# Side-chain choices in a minibinder for an actinomycete NTF2 family protein

The starting design is a helical, 87-residue minibinder that rests its second and third helices against a nuclear transport factor 2 (NTF2) family protein from Actinomycetes. All structures here are computed, and each verdict on binding is a prediction from the modeled interface, not a measurement.

Target: MSTSTVPAIQRWHDLVQSPDTEALRDLLDDDVVFRSPAMYAPKHGKDQAETFLWAALQVLAPTLRYHQEWLDGDSAVLLFTADVNGLEVSGVDIVRWNSADRFTEFTVMIRPLKGLESVVGAIGAQLEAVQ

Starting binder: SKEEIEKRKKELVAYVREVLKEMAEEMKELEKNAGNPAPAAMLRILRPFYNRLKELLKALENAPEGEVEKAMAKLKNLADFVDMLIN

Here is the predicted structure of the unmutated complex.
């Protein structure tokens, strides 16, 4: 069970333990920028960021574990592992928050390539099913 | 209205067919380099989505009137995701 002294990060850890769409929307700034590990173009704004982060939570949260946190002012890097369809992945969430403790940036990077493939496939399936 | 739904359906079908065309072209190029890890990985990602989009497109074309909007939503969600992956 992961904890953090940073309010925005703690709310993210709470979401990983107990996913909730309203809590996710409230954690994101209206102008948040989300960067996927598989897409070139950043996604701008709360609606797009929520769509992809919600799908990622459904795919990753069941096995997601955070191991280390590096803080620098209003930004952080969070090291994680997960298992998706039997393939172990590791990656980082690079986040930044504002004075209202809402995320303004959320970038995800994942390795290895085969693990990223599994995540992308599962996210696609999740996005198709959610409505 | 029924007319508005049919117009949206036609526009979505045209969009998805363009995405499928772009996917087929991308997969053909990737197949030329499938001995390399990155192109091979991308093929493994794209092929299932290509097949699934074709299935959802057919399901939309055959959907009962009361299920058309739900079928459109499923198709659009996946097509948008795939379009972002290849562009």
């Amino acid at each position: 069970m992961s904890t953090s002294t940073v309010p925005a990060i703690q709310r993210w850890h709470d979401l990983v333990q107990s996913p909730d769409t309203e809590a996710l929307r409230d954690l994101l700034d209206d102008d948040v920028v989300f960067r996927s590990p598989a897409m070139y173009a950043p996604k701008h704004g709360k609606d797009q960021a929520e769509t992809f982060l919600w799908a990622a939570l459904q795919v990753l949260a069941p096995t997601l574990r955070y191991h280390q946190e590096w803080l620098d002012g209003d930004s952080a890097v969070l090291l994680f592992t997960a298992d998706v369809n039997g393939l172990e992945v590791s990656g980082v969430d690079i986040v930044r928050w504002n004075s209202a403790d809402r995320f303004t940036e959320f970038t995800v990077m994942i390795r290895p390539l085969k693990g990223l493939e599994s995540v992308v496939g599962a996210i696609g399936a999740q996005l198709e099913a959610v409505q | 209205s029924k007319e508005e739904i049919e117009k949206r359906k036609k526009e979505l079908v045209a969009y998805v067919r363009e995405v499928l065309k772009e996917m087929a072209e991308e997969m053909k190029e990737l197949e030329k380099n499938a001995g390399n890890p990155a192109p091979a990985a991308m093929l493994r990602i794209l092929r299932p989505f290509y097949n699934r989009l074709k299935e959802l497109l057919k399901a939309l074309e055959n959907a009962p009137e009361g299920e058309v909007e739900k079928a459109m939503a499923k198709l659009k969600n996946l097509a948008d995701f795939v379009d972002m992956l290849i562009n």

Binder helix 2 follows the target's last helix. Binder A41 and I45 sit by target L113 and E117, and binder F49 covers target V120, G121 and G124. Binder R44 and R52 form salt bridges with target E117 and E128, respectively, and binder L56 also leans on E128. From helix 3, L78, F81, M84 and L85 extend the interface across to target A38, M39, K43 and F52.

Each candidate adds substitutions to the parent sequence, meaning the best binder so far.

## The hydrophobic patch around target V120

The first candidate, E3→A/K58→A/F81→Y, is expected to enhance affinity greatly. Binder positions 3 and 58 make no steady target contact before or after. Y81 keeps a ring against target M39, F52, I123, G124 and L127 and adds a hydrogen bond to the target backbone at V120, while binder K74 gains contact with target E128. The new bond is a plausible cause, though three residues change together. All three carry forward.

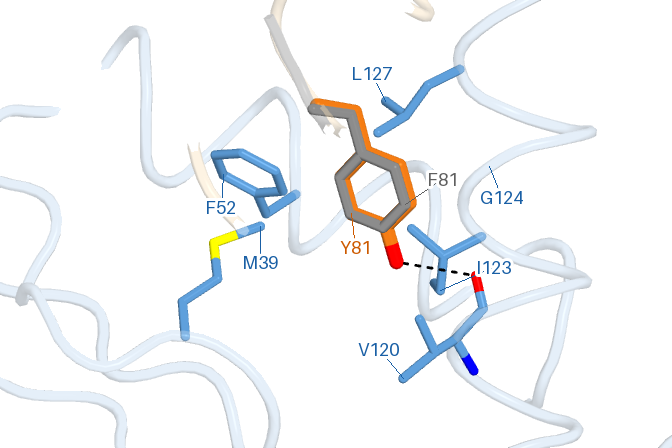
F81→Y among target M39, F52, V120, I123, G124 and L127, with the old side chain gray, the new one orange and target residues blue. In every panel, a dashed line is a polar contact in that particular model; the text counts only contacts that most of the models share.

F49→L/Y81→R ranks far worse, and no reliable bound arrangement emerges. Both rings that meet the target around G124 are gone. Arginine probably suits this greasy patch poorly, but its effect cannot be separated from that of the smaller leucine.

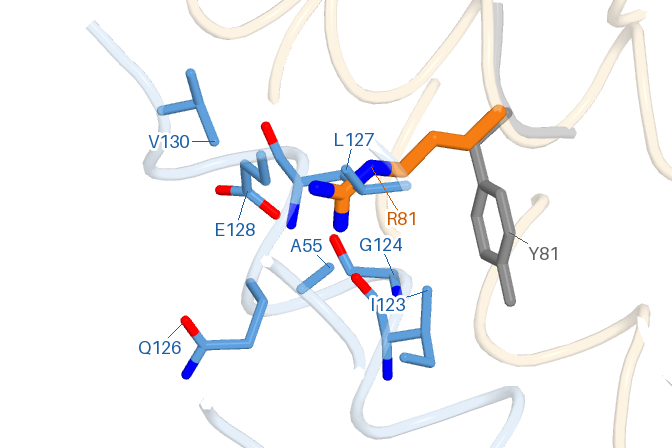
Y81→R laid onto the parent's pose, near target I123, G124, L127 and E128.

Y81→F alone is predicted to be strongly deleterious. Phenylalanine still touches most of the same patch, but it loses target M39 and has no hydroxyl to offer the V120 backbone. This reversion isolates the tyrosine's value and suggests that its hydrogen bond matters considerably.

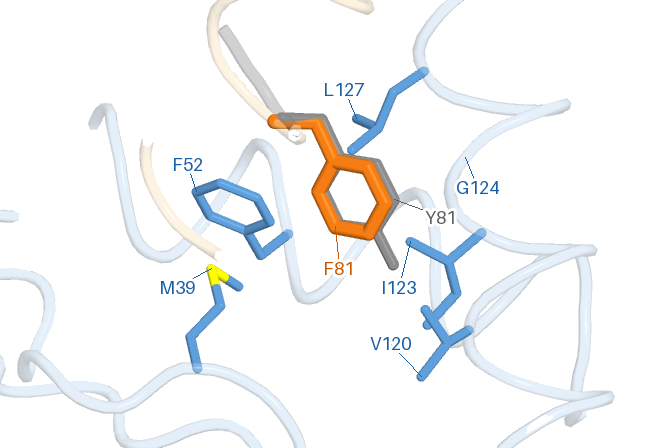
Y81→F beside target M39, F52, V120, I123, G124 and L127.

## The start of helix 2 and target L113

With E22→Q/P37→I, the predicted effect is neutral, so the parent sequence stays. Binder position 22, on helix 1, has no lasting contact with the target, and position 37 only grazes target L113 as either proline or isoleucine. Binder Y81 loses its contact with target M39 at no evident net cost.

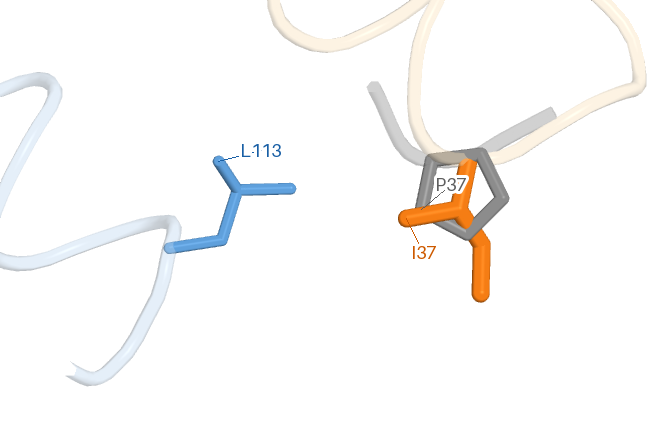
P37→I next to target L113.

A41→S ranks better and is kept. Like alanine, serine fits against target L113, but it also contacts target E117 and hydrogen-bonds to it. A small hydroxyl-bearing side chain seems well matched to a spot between a leucine and a carboxylate.

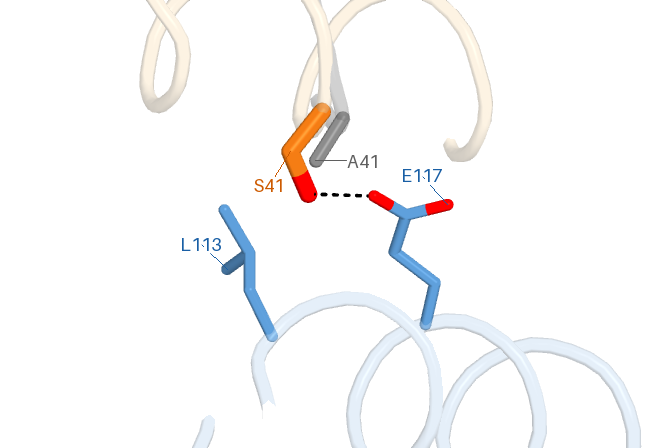
A41→S with target L113 and E117.

P37→I/N87→H outperforms the parent sequence in silico, and both substitutions carry forward. Binder I37 still only brushes target L113, while H87, at the binder's C-terminus, picks up a glancing contact with target Y40. Such light contacts explain little, and neither substitution is tested alone.

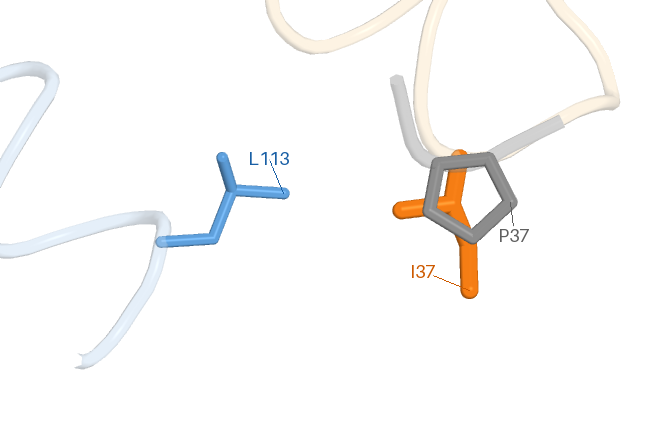
P37→I alongside target L113.

## Charged contacts and neighboring packing sites

R44→S/R52→E/L78→Q is expected to be a much weaker binder, and its placement on the target is uncertain. It removes the arginines that pair with target E117 and E128, puts a negative charge where one of them was, and makes the leucine over target G124 polar. Any of these could contribute.

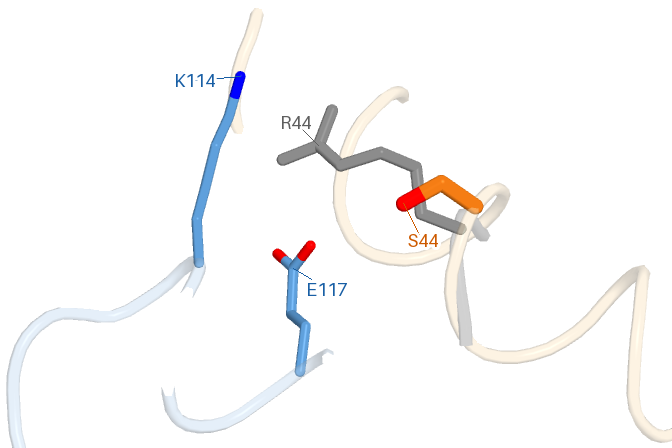
R44→S superimposed on the parent's pose, with target K114 and E117.

M84→H ranks far worse. On binder helix 3, methionine lies against target M39, K43 and F52. Histidine keeps the first two and hydrogen-bonds to K43, but lets go of F52. A new polar bond apparently cannot replace the fit of a flexible, nonpolar chain against that ring.

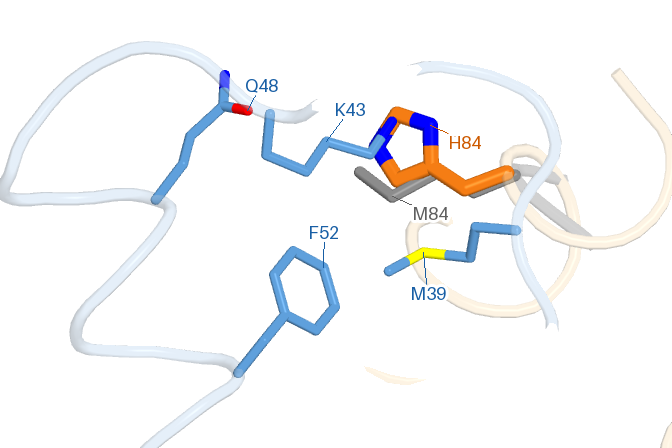
M84→H among target M39, K43, Q48 and F52.

S41→Q is expected to reduce affinity sharply. Glutamine stays against target L113 but makes no hydrogen bond to target E117. Although it can donate such bonds, it is probably too long to line one up here.

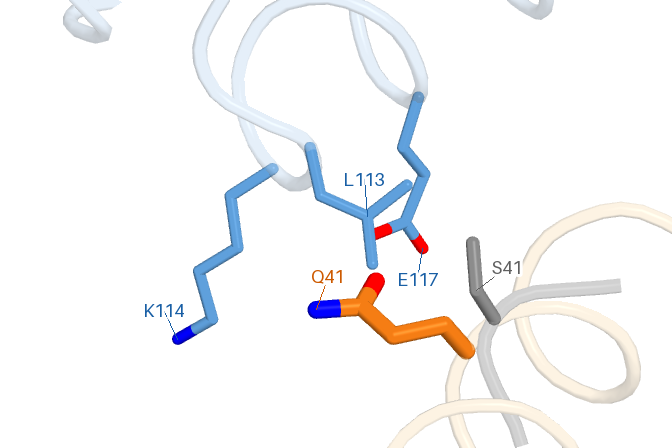
S41→Q near target L113, K114 and E117.

The F49→L candidate underperforms in silico. Phenylalanine spans target V120, G121 and G124, whereas leucine holds no steady contact. Glycines leave a helix surface open, and a broad ring seems better able to reach it. Added packing of binder R44 and L78 against target E117 and E128 does not compensate.

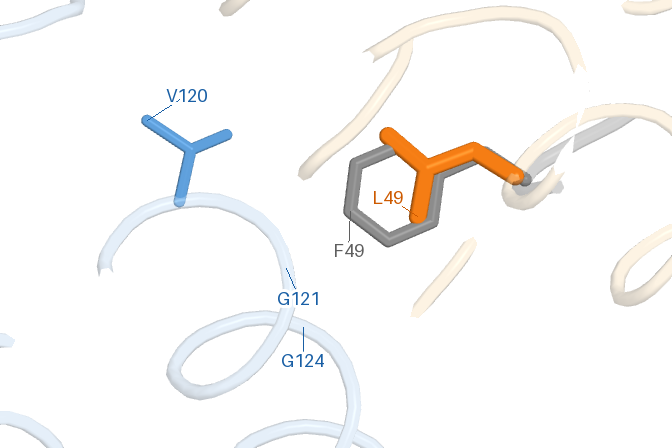
F49→L opposite target V120, G121 and G124.

S41→D/R44→E/N77→R is predicted to be highly deleterious and yields no trustworthy complex. Both polar partners of target E117 become acidic and would likely repel it. The candidate also replaces binder N77, which in the parent sequence hydrogen-bonds to the target backbone at L127 and V130.

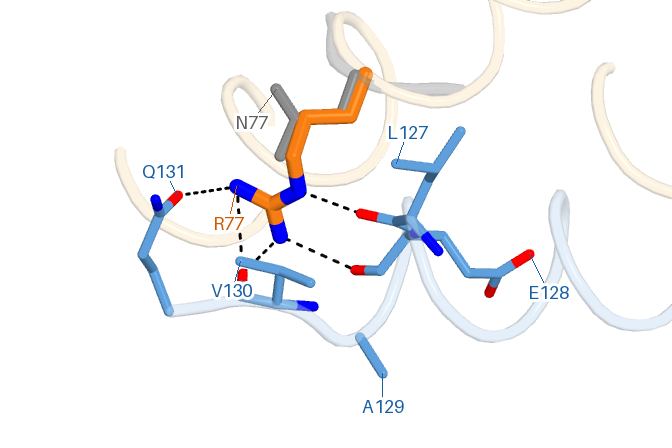
N77→R by target L127, E128, A129, V130 and Q131.

R44→Y/K74→F/L78→F ranks much worse, with no dependable binding position. Tyrosine cannot form the salt bridge to target E117, and two bulky rings replace the helix 3 side chains that meet target E128 and G124. Lost charge pairing and crowding are both possible causes.

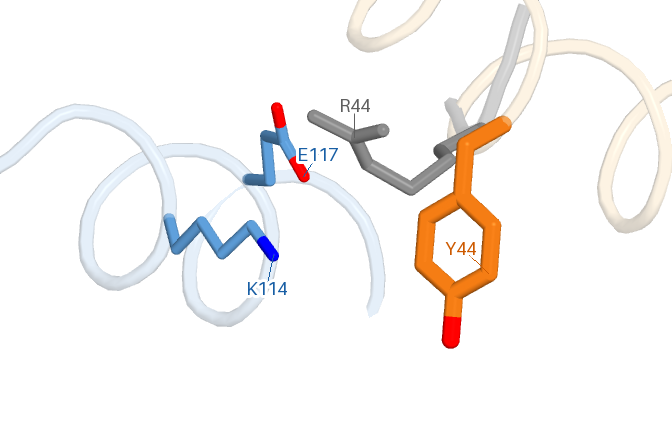
R44→Y overlaid on the parent's pose, beside target K114 and E117.

## The rim around target E128 and V130

For L56→K/K70→N, a large drop in affinity is expected. Binder K56 keeps leucine's contact with target E128 and adds a salt bridge, while position 70 has no steady contact either way. Binder I45 and L78 even gain packing against target V120 and E128. The contacts do not explain this result.

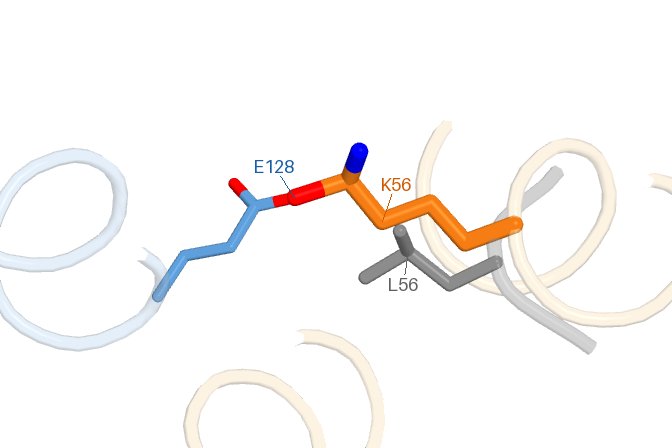
L56→K with target E128.

I37→V/K70→Y/M84→Y is expected to be a weaker binder. Binder V37 still skims target L113. Y84 retains methionine's partners and hydrogen-bonds to target Q48. Binder Y70, A73 and K74 all gain contact with target V130, but binder N77 loses its hydrogen bond to that residue's backbone. That trade may be unfavorable, although no single substitution can be blamed.

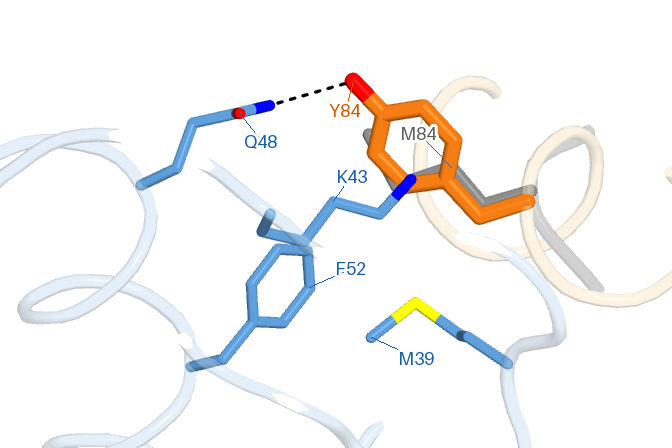
M84→Y amid target M39, K43, Q48 and F52.

## The partners of target E117

R44→Y/K74→V underperforms by a wide margin in silico, and the binder cannot be placed with confidence. It gives up the salt bridge to target E117 and the lysine lying against target E128. Removing two positive charges from a surface that faces glutamates is a likely problem.

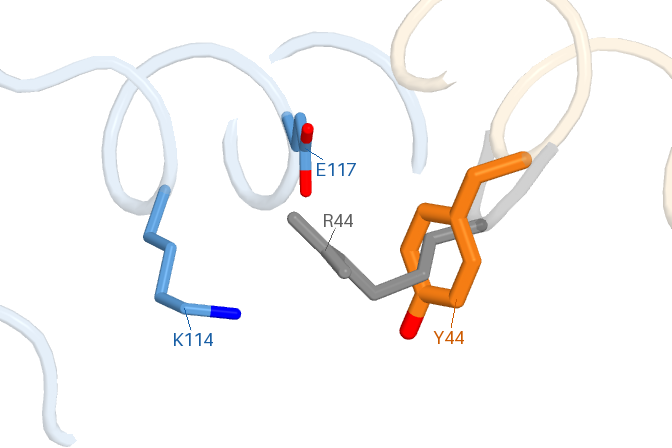
R44→Y near target K114 and E117.

S41→N/L56→F/K74→G ranks far worse and has no well-defined bound structure. It enlarges the serine beside target E117 and alters two side chains that touch target E128. Glycine may also loosen binder helix 3, so the cause remains open.

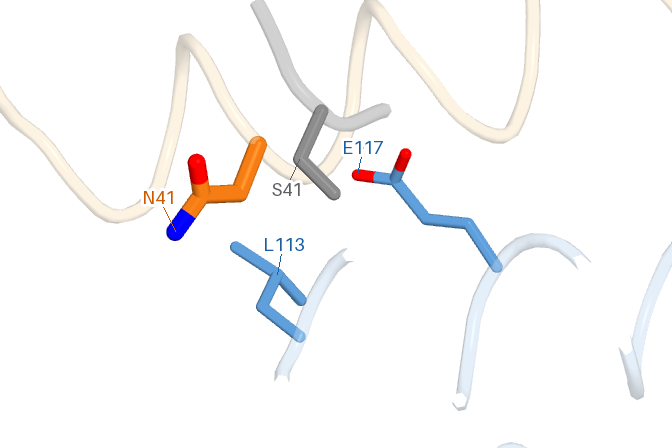
S41→N beside target L113 and E117.

Reverting with S41→A is predicted to be deleterious. Alanine sits against target L113 and E117 but cannot make the hydrogen bond, which supports a role for the serine hydroxyl. The penalty is smaller than with glutamine, suggesting that extra bulk has a cost of its own.

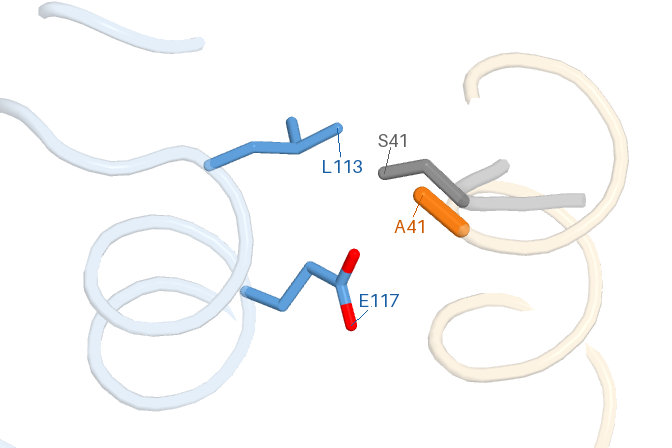
S41→A next to target L113 and E117.

S41→K/L78→F is expected to reduce affinity greatly, with no convincing fit to the target. Lysine could in principle pair with target E117, but it is much longer than serine, and phenylalanine adds bulk over target G124. Either might keep the helices from seating closely.

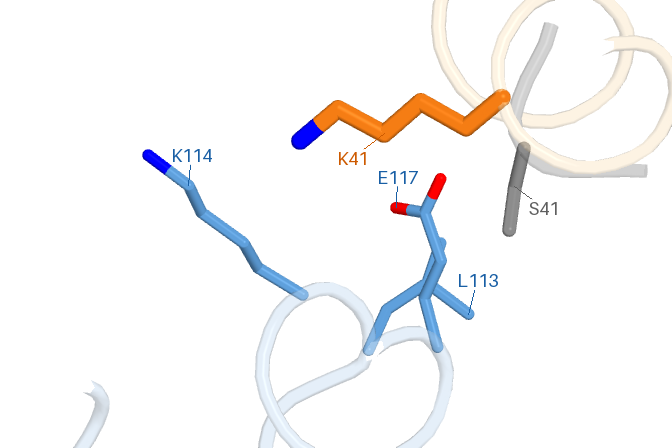
S41→K with target L113, K114 and E117.

S41→A/K70→R/Y81→F ranks far worse. Binder R70 finds no steady partner, and the hydrogen bonds to target E117 and the V120 backbone both disappear. Binder positions 81, 49 and 85 also lose touch with target F52, G121 and A38, respectively. The result agrees with the separate reversions at 41 and 81.

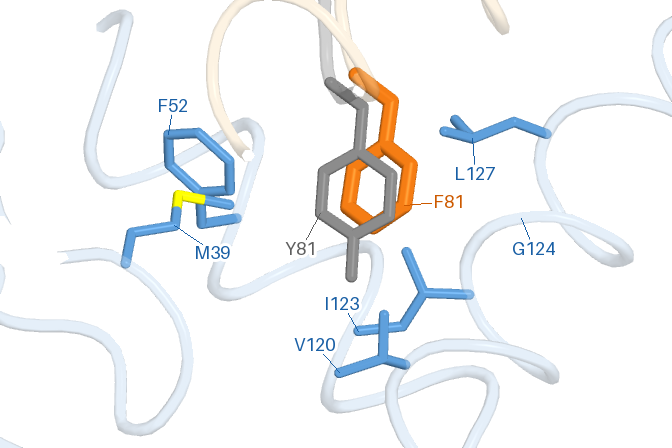
Y81→F surrounded by target M39, F52, V120, I123, G124 and L127.

## The interface as a whole

The best design carries E3→A/P37→I/A41→S/K58→A/F81→Y/N87→H. It is expected to be a much stronger binder than the starting design, and its interface is predicted with confidence.

Final binder: SKAEIEKRKKELVAYVREVLKEMAEEMKELEKNAGNIAPASMLRILRPFYNRLKELLAALENAPEGEVEKAMAKLKNLADYVDMLIH

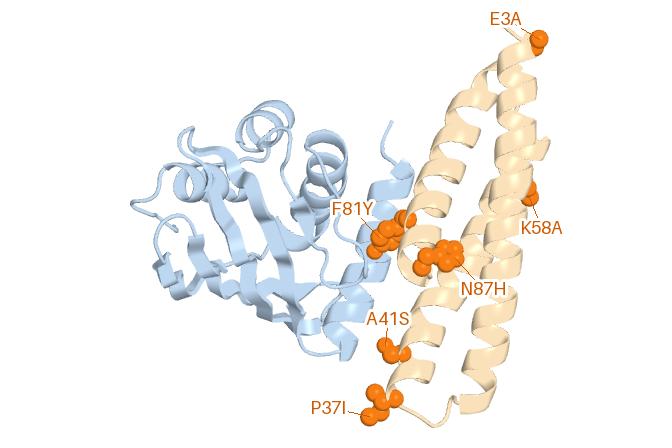
The final complex, with the target pale blue, the binder pale orange and side chains that differ from the start as orange spheres.

The predictions favor aromatic rings over the target's V120 to L127 stretch, supported by well-placed hydroxyls. Single substitutions give the clearest evidence: tyrosine at binder position 81 to pack and bond to the target backbone, phenylalanine at 49 to cover the target's glycines, a compact serine at 41 for target E117, and methionine at 84 to reach target F52.

Around that core, they favor keeping binder R44, R52 and K74 opposite the target's glutamates, N77 on the target backbone, and leucines at 56 and 78, though these are only ever changed in combination. What they appear to disfavor is acidic side chains facing target E117 or E128, added bulk at binder position 41, loss of either ring, and a new polar contact bought at the expense of nonpolar packing.